# Designing a minibinder against a DUF1905 protein

Our target is a DUF1905 domain-containing protein from Sphingobacteriaceae, or possibly one domain of it. The site spans helices rich in arginine and lysine, along with strands and loops bearing aromatic and other nonpolar side chains.

Target sequence: MICPNLEIEKFADKGEKTSWTYLFISQEIAHQLKPNYRKSFRVCGRIDDFSFGGMALVPMGEGNYILPLKKSILKAIKKQKGERVLLQIEEDVNYQLVIPDELRICLSDSAKAESEFFNRRESEQRYFVNWINTAKTDATKAKRIAQLIQAMELKFDFGQMIRYNRQKK

Starting minibinder, 82 residues: DDEDDELEEKIERLINLFDEIRKDRDAFNKKYKMNTKKGIEAFFNAIEEAGFEYDDLDDEIQEYLEALIARYIVGKKYGLFQ

A model of the two together, with the target as the first chain:
């Protein structure tokens, strides 16, 4: 919908492997996307030829935002800090947290865990889901799902679960 | 595996940093030198390495980050860091 030409910016300058690279989204642009709104919201569109969805705009005060760019996006568009991109952007009104099938199945096998998980705030559900989805192997993914189920049965939040898991080592 | 253990350690450290912010923001800022480019960058990297996204965070931490991001961008643009 909105198609600004924007410069790629970066928080960390030195040889940091994981640093925030981002696009600055002015309050003028943000107002056209979602008028009179100051909290984080999800957007979709294209960066040059790369299609994206469900990405969070991060507030930075005065109605301005940043759009963080992951390394995978930077590789796909073959650009870096200082270069410009054509951003096509609109609010992602259909964004929903997607529960991985493997997690959904395991939750369905324990009514206590299922009830506890879905009674949590969406932000907490998102912590758990993101953590599970970043597992690099199926074995790690299964381990994290089992840990989540146990945490729900014990009524732990994410932090309590992590501390508990580390104490058992 | 070792990768999972490293991630859990990073996550626990970040959770502890969040608890420090909630307890005494001014003490946290002084301890971790959050008035400097290096201090702010270290904190952003800690968030990145633990795999958190902004809207995964509670309202208090989101508000802290909003102010910090604004200060970092203004400070970097105008050369105001020490």
């Amino acid at each position: 919908m909105i198609c600004p030409n924007l410069e790629i910016e970066k928080f960390a300058d030195k040889g940091e492997k994981t640093s925030w690279t981002y696009l600055f989204i002015s309050q003028e642009i943000a107002h056209q996307l979602k008028p009179n709104y100051r909290k984080s919201f999800r957007v979709c569109g294209r960066i040059d030829d790369f299609s994206f969805g469900g990405m969070a705009l991060v507030p930075m005060g005065e109605g301005n935002y940043i759009l963080p760019l992951k390394k995978s996006i930077l590789k796909a568009i073959k650009k870096q800090k200082g270069e410009r991109v054509l951003l096509q952007i609109e609010e992602d009104v259909n964004y929903q947290l997607v529960i991985p099938d493997e997690l959904r199945i395991c939750l369905s096998d324990s009514a206590k865990a299922e009830s506890e998980f879905f009674n949590r705030r969406e932000s907490e559900q998102r912590y758990f889901v993101n953590w599970i989805n970043t597992a690099k192997t199926d074995a790690t993914k299964a381990k994290r799902i089992a840990q989540l189920i146990q945490a729900m049965e014990l009524k732990f939040d994410f932090g309590q679960m992590i501390r508990y898991n580390r104490q058992k080592k | 595996d070792d990768e999972d253990d490293e991630l859990e350690e990073k996550i626990e450290r970040l959770i502890n940093l969040f608890d420090e912010i909630r307890k005494d923001r001014d003490a946290f800022n002084k301890k971790y030198k959050m008035n400097t480019k290096k201090g702010i960058e270290a904190f952003f990297n800690a968030i990145e390495e633990a795999g958190f996204e902004y809207d995964d965070l509670d309202d208090e931490i989101q508000e802290y980050l909003e102010a910090l991001i604004a200060r970092y961008i203004v400070g970097k643009k105008y050369g105001l860091f020490q």

All structures here are computed, and every binding outcome is a prediction drawn from a modeled interface rather than a measurement. In each round, a script makes changes to the parent, meaning the best design so far.

## 1. I69V and Y72M

We begin in binder helix 4 with I69V and Y72M, and the predicted verdict is neutral for binding. The smaller Val69 keeps target Met60, giving up Phe11 and Ile66 but reaching Trp20. Met72 still meets target Phe11, without tyrosine's hydrogen bond to its backbone. This patch apparently tolerates modest nonpolar swaps. We keep the parent.

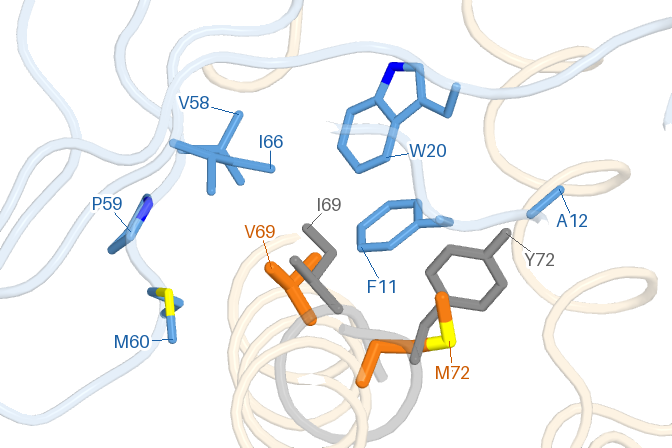
I69V and Y72M near target Phe11, Trp20 and Met60, with old side chains gray, new ones orange and target residues blue. These views use one predicted model apiece and draw its polar contacts as dashes; a bond that most other predictions lack is treated as absent in the text.

## 2. D55A and I73D

With D55A in the binder's central loop and I73D in helix 4, predicted binding comes out stronger than the parent's. Position 55 trades its salt bridge to target Arg42 for a backbone hydrogen bond, keeping another to Arg126. Asp73 loses isoleucine's contacts with target Phe11, Tyr22 and Met60 and lies near negative Glu62. That looks unfavorable, but the binder also repositions, so the cause of the gain is unclear. Both changes carry forward.

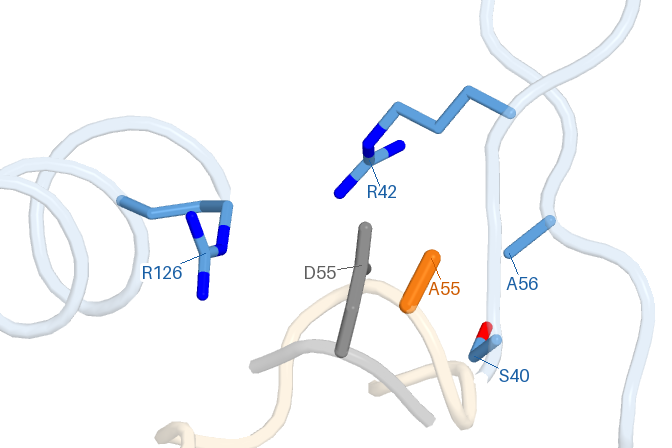
D55A beside target Ser40, Arg42 and Arg126.

## 3. E12Q and E41L

E12Q in helix 1, paired with E41L in helix 3, seems to hurt predicted binding. Gln12 replaces a salt bridge to target Arg166 with a hydrogen bond and loses Arg163. Leu41 adds target Phe11 and Ser19 to its Ala12 contact. Perhaps that extra packing cannot repay the lost charge pair. The parent stays.

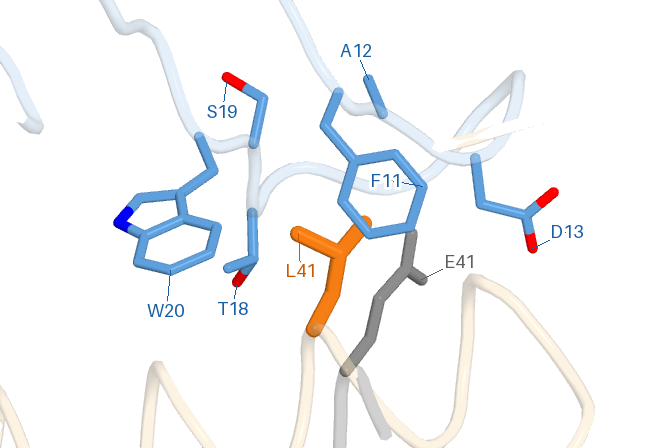
E41L near target Phe11, Ala12 and Ser19.

## 4. Q62R and F81L

For Q62R in helix 4 and F81L in the tail, the computed result is rough parity with the parent. Gln62 only grazes the target, while Arg62 brings positive charge near target Arg42 and Arg126. Leu81 loses phenylalanine's contact with target Met60. Both positions may be peripheral, and neither change is kept.

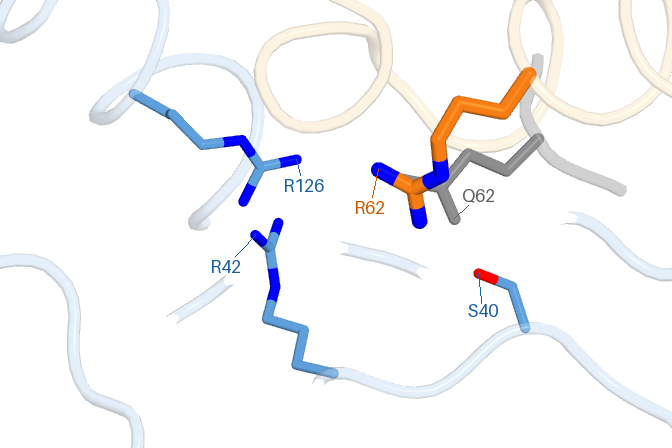
Q62R near target Ser40, Arg42 and Arg126.

## 5. D59E and D73I

With D59E and D73I in helix 4, the binder plausibly binds better, according to the prediction. Neither acid at position 59 makes a lasting target contact. The restored Ile73 removes the negative charge near target Glu62 and again nestles against Phe11, Tyr22 and Met60. That greasy fit is the likelier explanation, though the changes arrive together. This is our new parent.

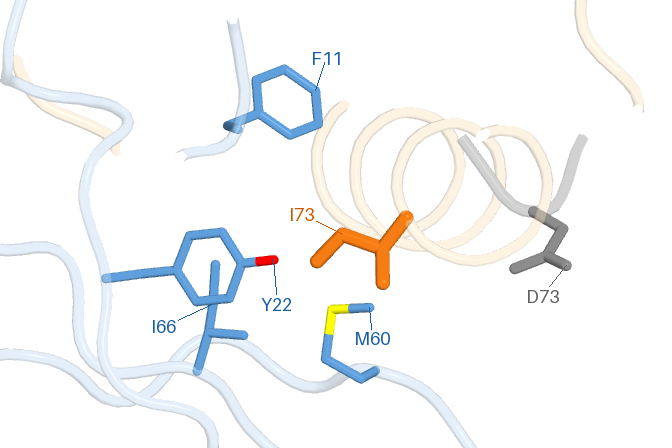
D73I among target Phe11, Tyr22 and Met60, with the old binder overlaid on the new pose.

## 6. E8K and E12A

Next come E8K and E12A in helix 1, and the predicted verdict is strongly destabilizing for binding. Glu8 pairs with target Lys169, whereas Lys8 puts a like charge near both Lys169 and Lys143. Ala12 loses the salt bridge to target Arg166 and hardly reaches the surface. This basic face probably needs acidic partners. We discard the pair.

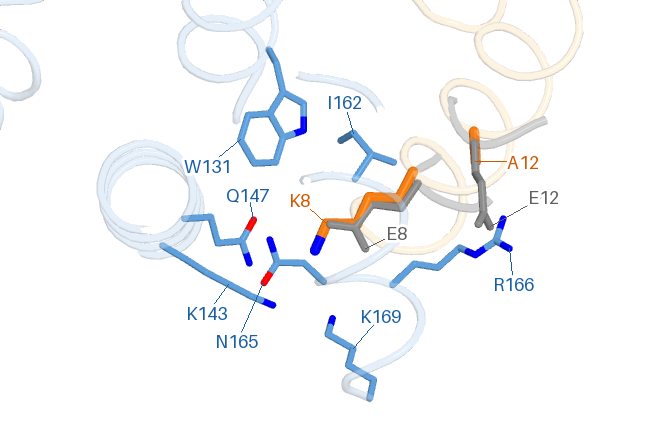
E8K and E12A facing target Lys143, Arg166 and Lys169.

## 7. E8F and A55I

With E8F in helix 1 and A55I in the central loop, modeled binding comes out weaker than the parent's. Phe8 gains target Trp131 and Ile162 but forfeits the Lys169 salt bridge. Ile55 presses against target Ser40, Phe41, Arg42 and Ala56, losing alanine's backbone hydrogen bonds. Added bulk may be a poor exchange for these polar links, and the parent stands.

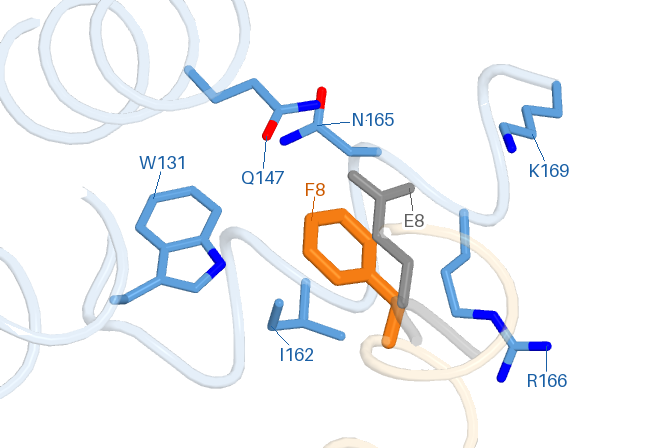
E8F near target Trp131, Ile162 and Lys169.

## 8. E8F and I15L

E8F with I15L, both in helix 1, seems to hurt computed binding. Phe8 again exchanges its salt bridge for nonpolar contacts. Ile15 rests against target Phe158, Gly159 and Ile162, while leucine, branching farther from the backbone, only brushes that patch. Shape may matter here, although neither change is tested alone. Neither is kept.

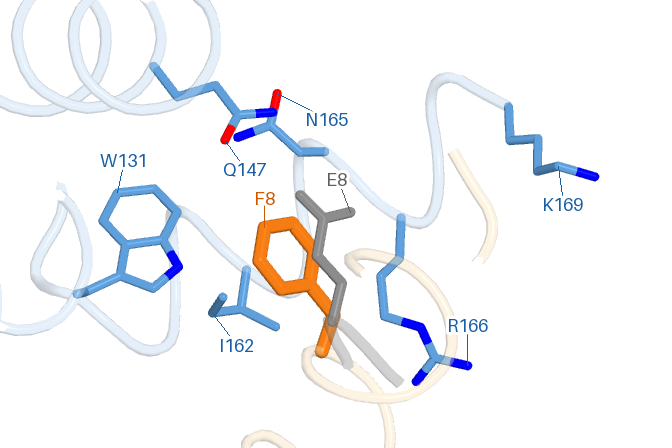
E8F beside target Trp131, Ile162 and Arg166.

## 9. K37R and I69F

For K37R in helix 3 and I69F in helix 4, the predicted result is a loss relative to the parent. Arg37 keeps the positive charge but loses lysine's salt bridge to target Asp13. Phe69 adds target Phe11 and Val58 to Trp20 and Met60, while several central-loop contacts disappear. The larger ring may disturb the fit, or the missing bridge may be responsible. We keep the parent.

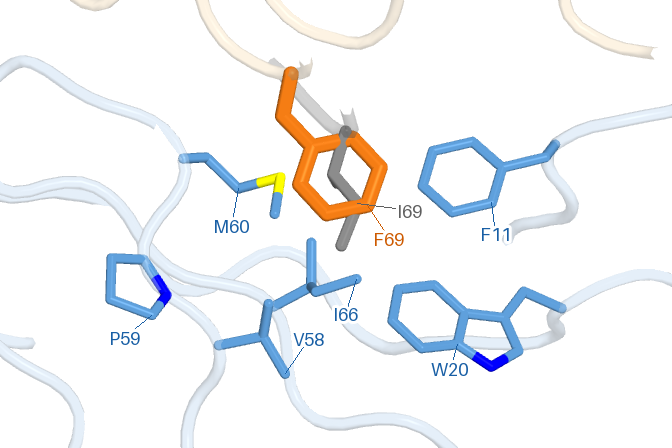
I69F among target Phe11, Trp20, Val58 and Met60.

## 10. E66R and A70E

With E66R and A70E in helix 4, the binder plausibly binds worse in the model. Arg66 retains target Pro59 and adds Val58. Glu70 meets target Met60 as alanine does, but sets a charge against a nonpolar side chain. Binder Tyr72 also lets go of target Phe11, and Ile73 of Tyr22, suggesting a loosened helix. The parent stays.

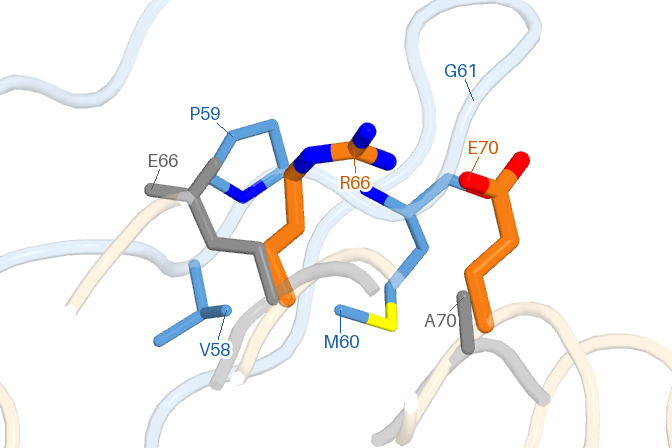
E66R and A70E along target Val58, Pro59 and Met60.

## 11. E12M and E41I

Now we take E12M in helix 1 and E41I in helix 3, with a predicted verdict of strongly destabilizing for binding. Met12 lies against target Ile162, Arg163 and Arg166 but cannot form glutamate's salt bridge. Ile41 exchanges target Ala12 for Phe11 and Thr18. The binder also settles differently, which complicates any attribution. Both changes are dropped.

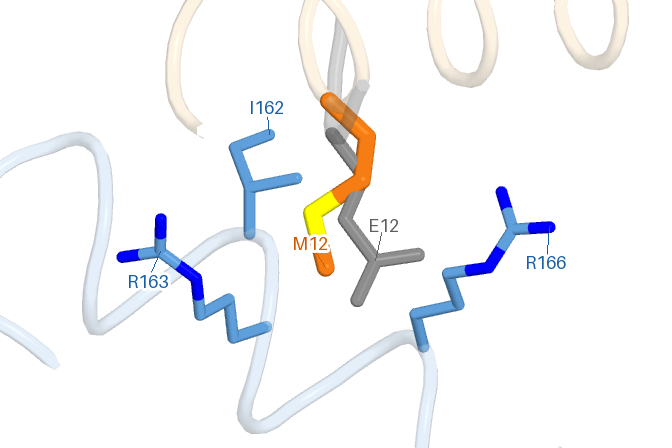
E12M near target Ile162, Arg163 and Arg166.

## 12. E12M and R22K

With E12M and R22K in helix 1, predicted binding comes out far weaker than the parent's. Arg22 merely skims target Tyr127, and Lys22 has no lasting contact. Met12 still touches target Arg163 and Arg166, again without the salt bridge. Because the accompanying change is so mild, the missing acid is our main suspect. The parent stands.

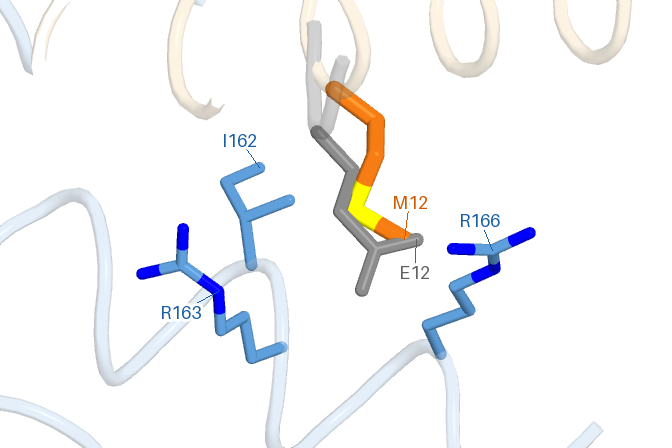
E12M facing target Arg163 and Arg166.

## 13. Q62E and I69G

Q62E and I69G, in helix 4, seem to hurt predicted binding severely. Position 62 loses only a glancing contact with target Arg126. Gly69 has no side chain to cover target Trp20 and scarcely reaches Met60. Glycine also tends to weaken helices, so both packing and rigidity may suffer. We discard the pair.

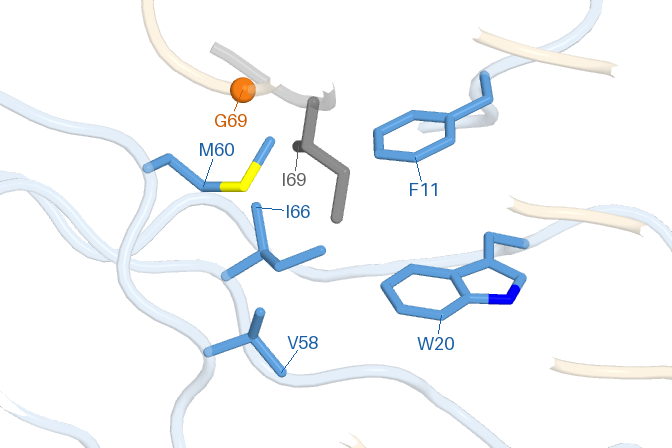
I69G near target Trp20 and Met60.

## 14. D1E and E59D

For D1E at the N-terminus and E59D in helix 4, the computed result is a loss against the parent. Both preserve charge, and neither position holds a lasting target contact before or after. Binder Asp4 loses its salt bridge to target Lys143, but the contacts offer no clear explanation. The parent stays.

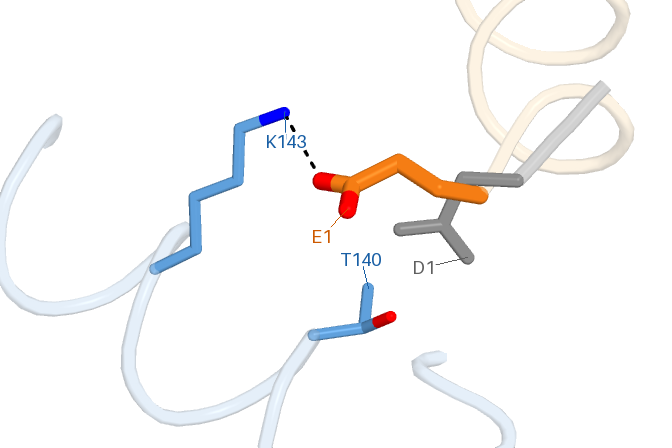
D1E near target Thr140 and Lys143.

## 15. E53F and D56M

With E53F and D56M in the central loop, the prediction is that the binder plausibly binds better. Phe53 gives up a salt bridge to target Lys70 but still lies against it, perhaps using lysine's hydrocarbon stem. Met56 keeps aspartate's contact with target Asn130, adding Tyr127 and a backbone hydrogen bond to Arg126. Binder Leu7, Glu8 and Ile11 also gain target Trp131. Closer packing may explain the pair's gain, and both carry forward.

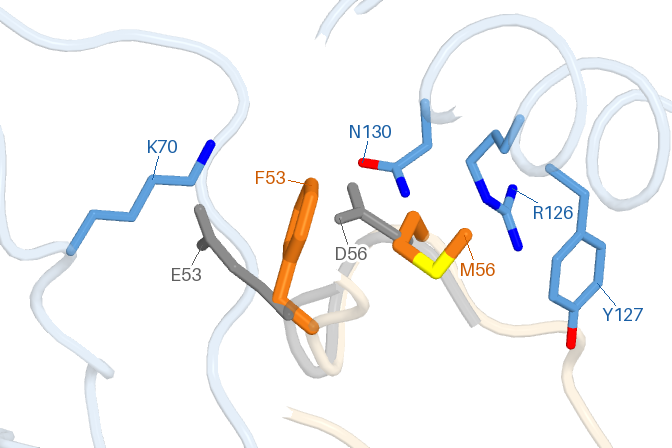
E53F and D56M near target Lys70, Arg126, Tyr127 and Asn130.

## What this target wants from a binder

Round 15 gives the overall best design, predicted to bind far better than the start, with a confidently modeled interface. It carries E53F, D55A, D56M and D59E, with Ile73 restored.

Final sequence: DDEDDELEEKIERLINLFDEIRKDRDAFNKKYKMNTKKGIEAFFNAIEEAGFFYAMLDEEIQEYLEALIARYIVGKKYGLFQ

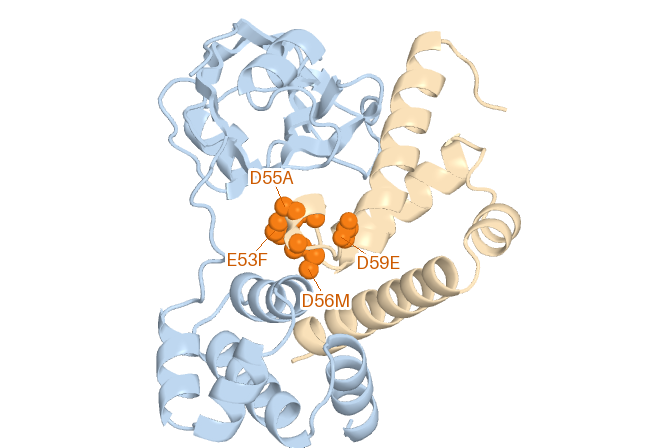
The final complex, with the target pale blue, the binder pale orange and side chains that differ from the start as orange spheres.

Since changes always come in pairs, individual preferences remain inferences. On binder helix 1, the predictions favor acids facing the target's basic residues, especially Glu12 toward Arg166 and Glu8 toward Lys169. Every variant replacing either fares worse. Alongside them, binder Ile11 and Ile15 cover target Phe158 and Ile162.

In the central loop, the predictions favor a small residue at 55, nonpolar side chains at 53 and 56, and backbone hydrogen bonds to target Arg42 and Arg126. On helix 3, they favor keeping Lys37 paired with target Asp13.

On helix 4, they favor medium-sized, branched nonpolar residues at 69 and 73 against target Phe11, Trp20, Tyr22 and Met60. They argue against glycine at 69 and, less clearly, against phenylalanine there or charges at 70 and 73. Above all, they warn against trading helix 1's salt bridges for extra nonpolar contact.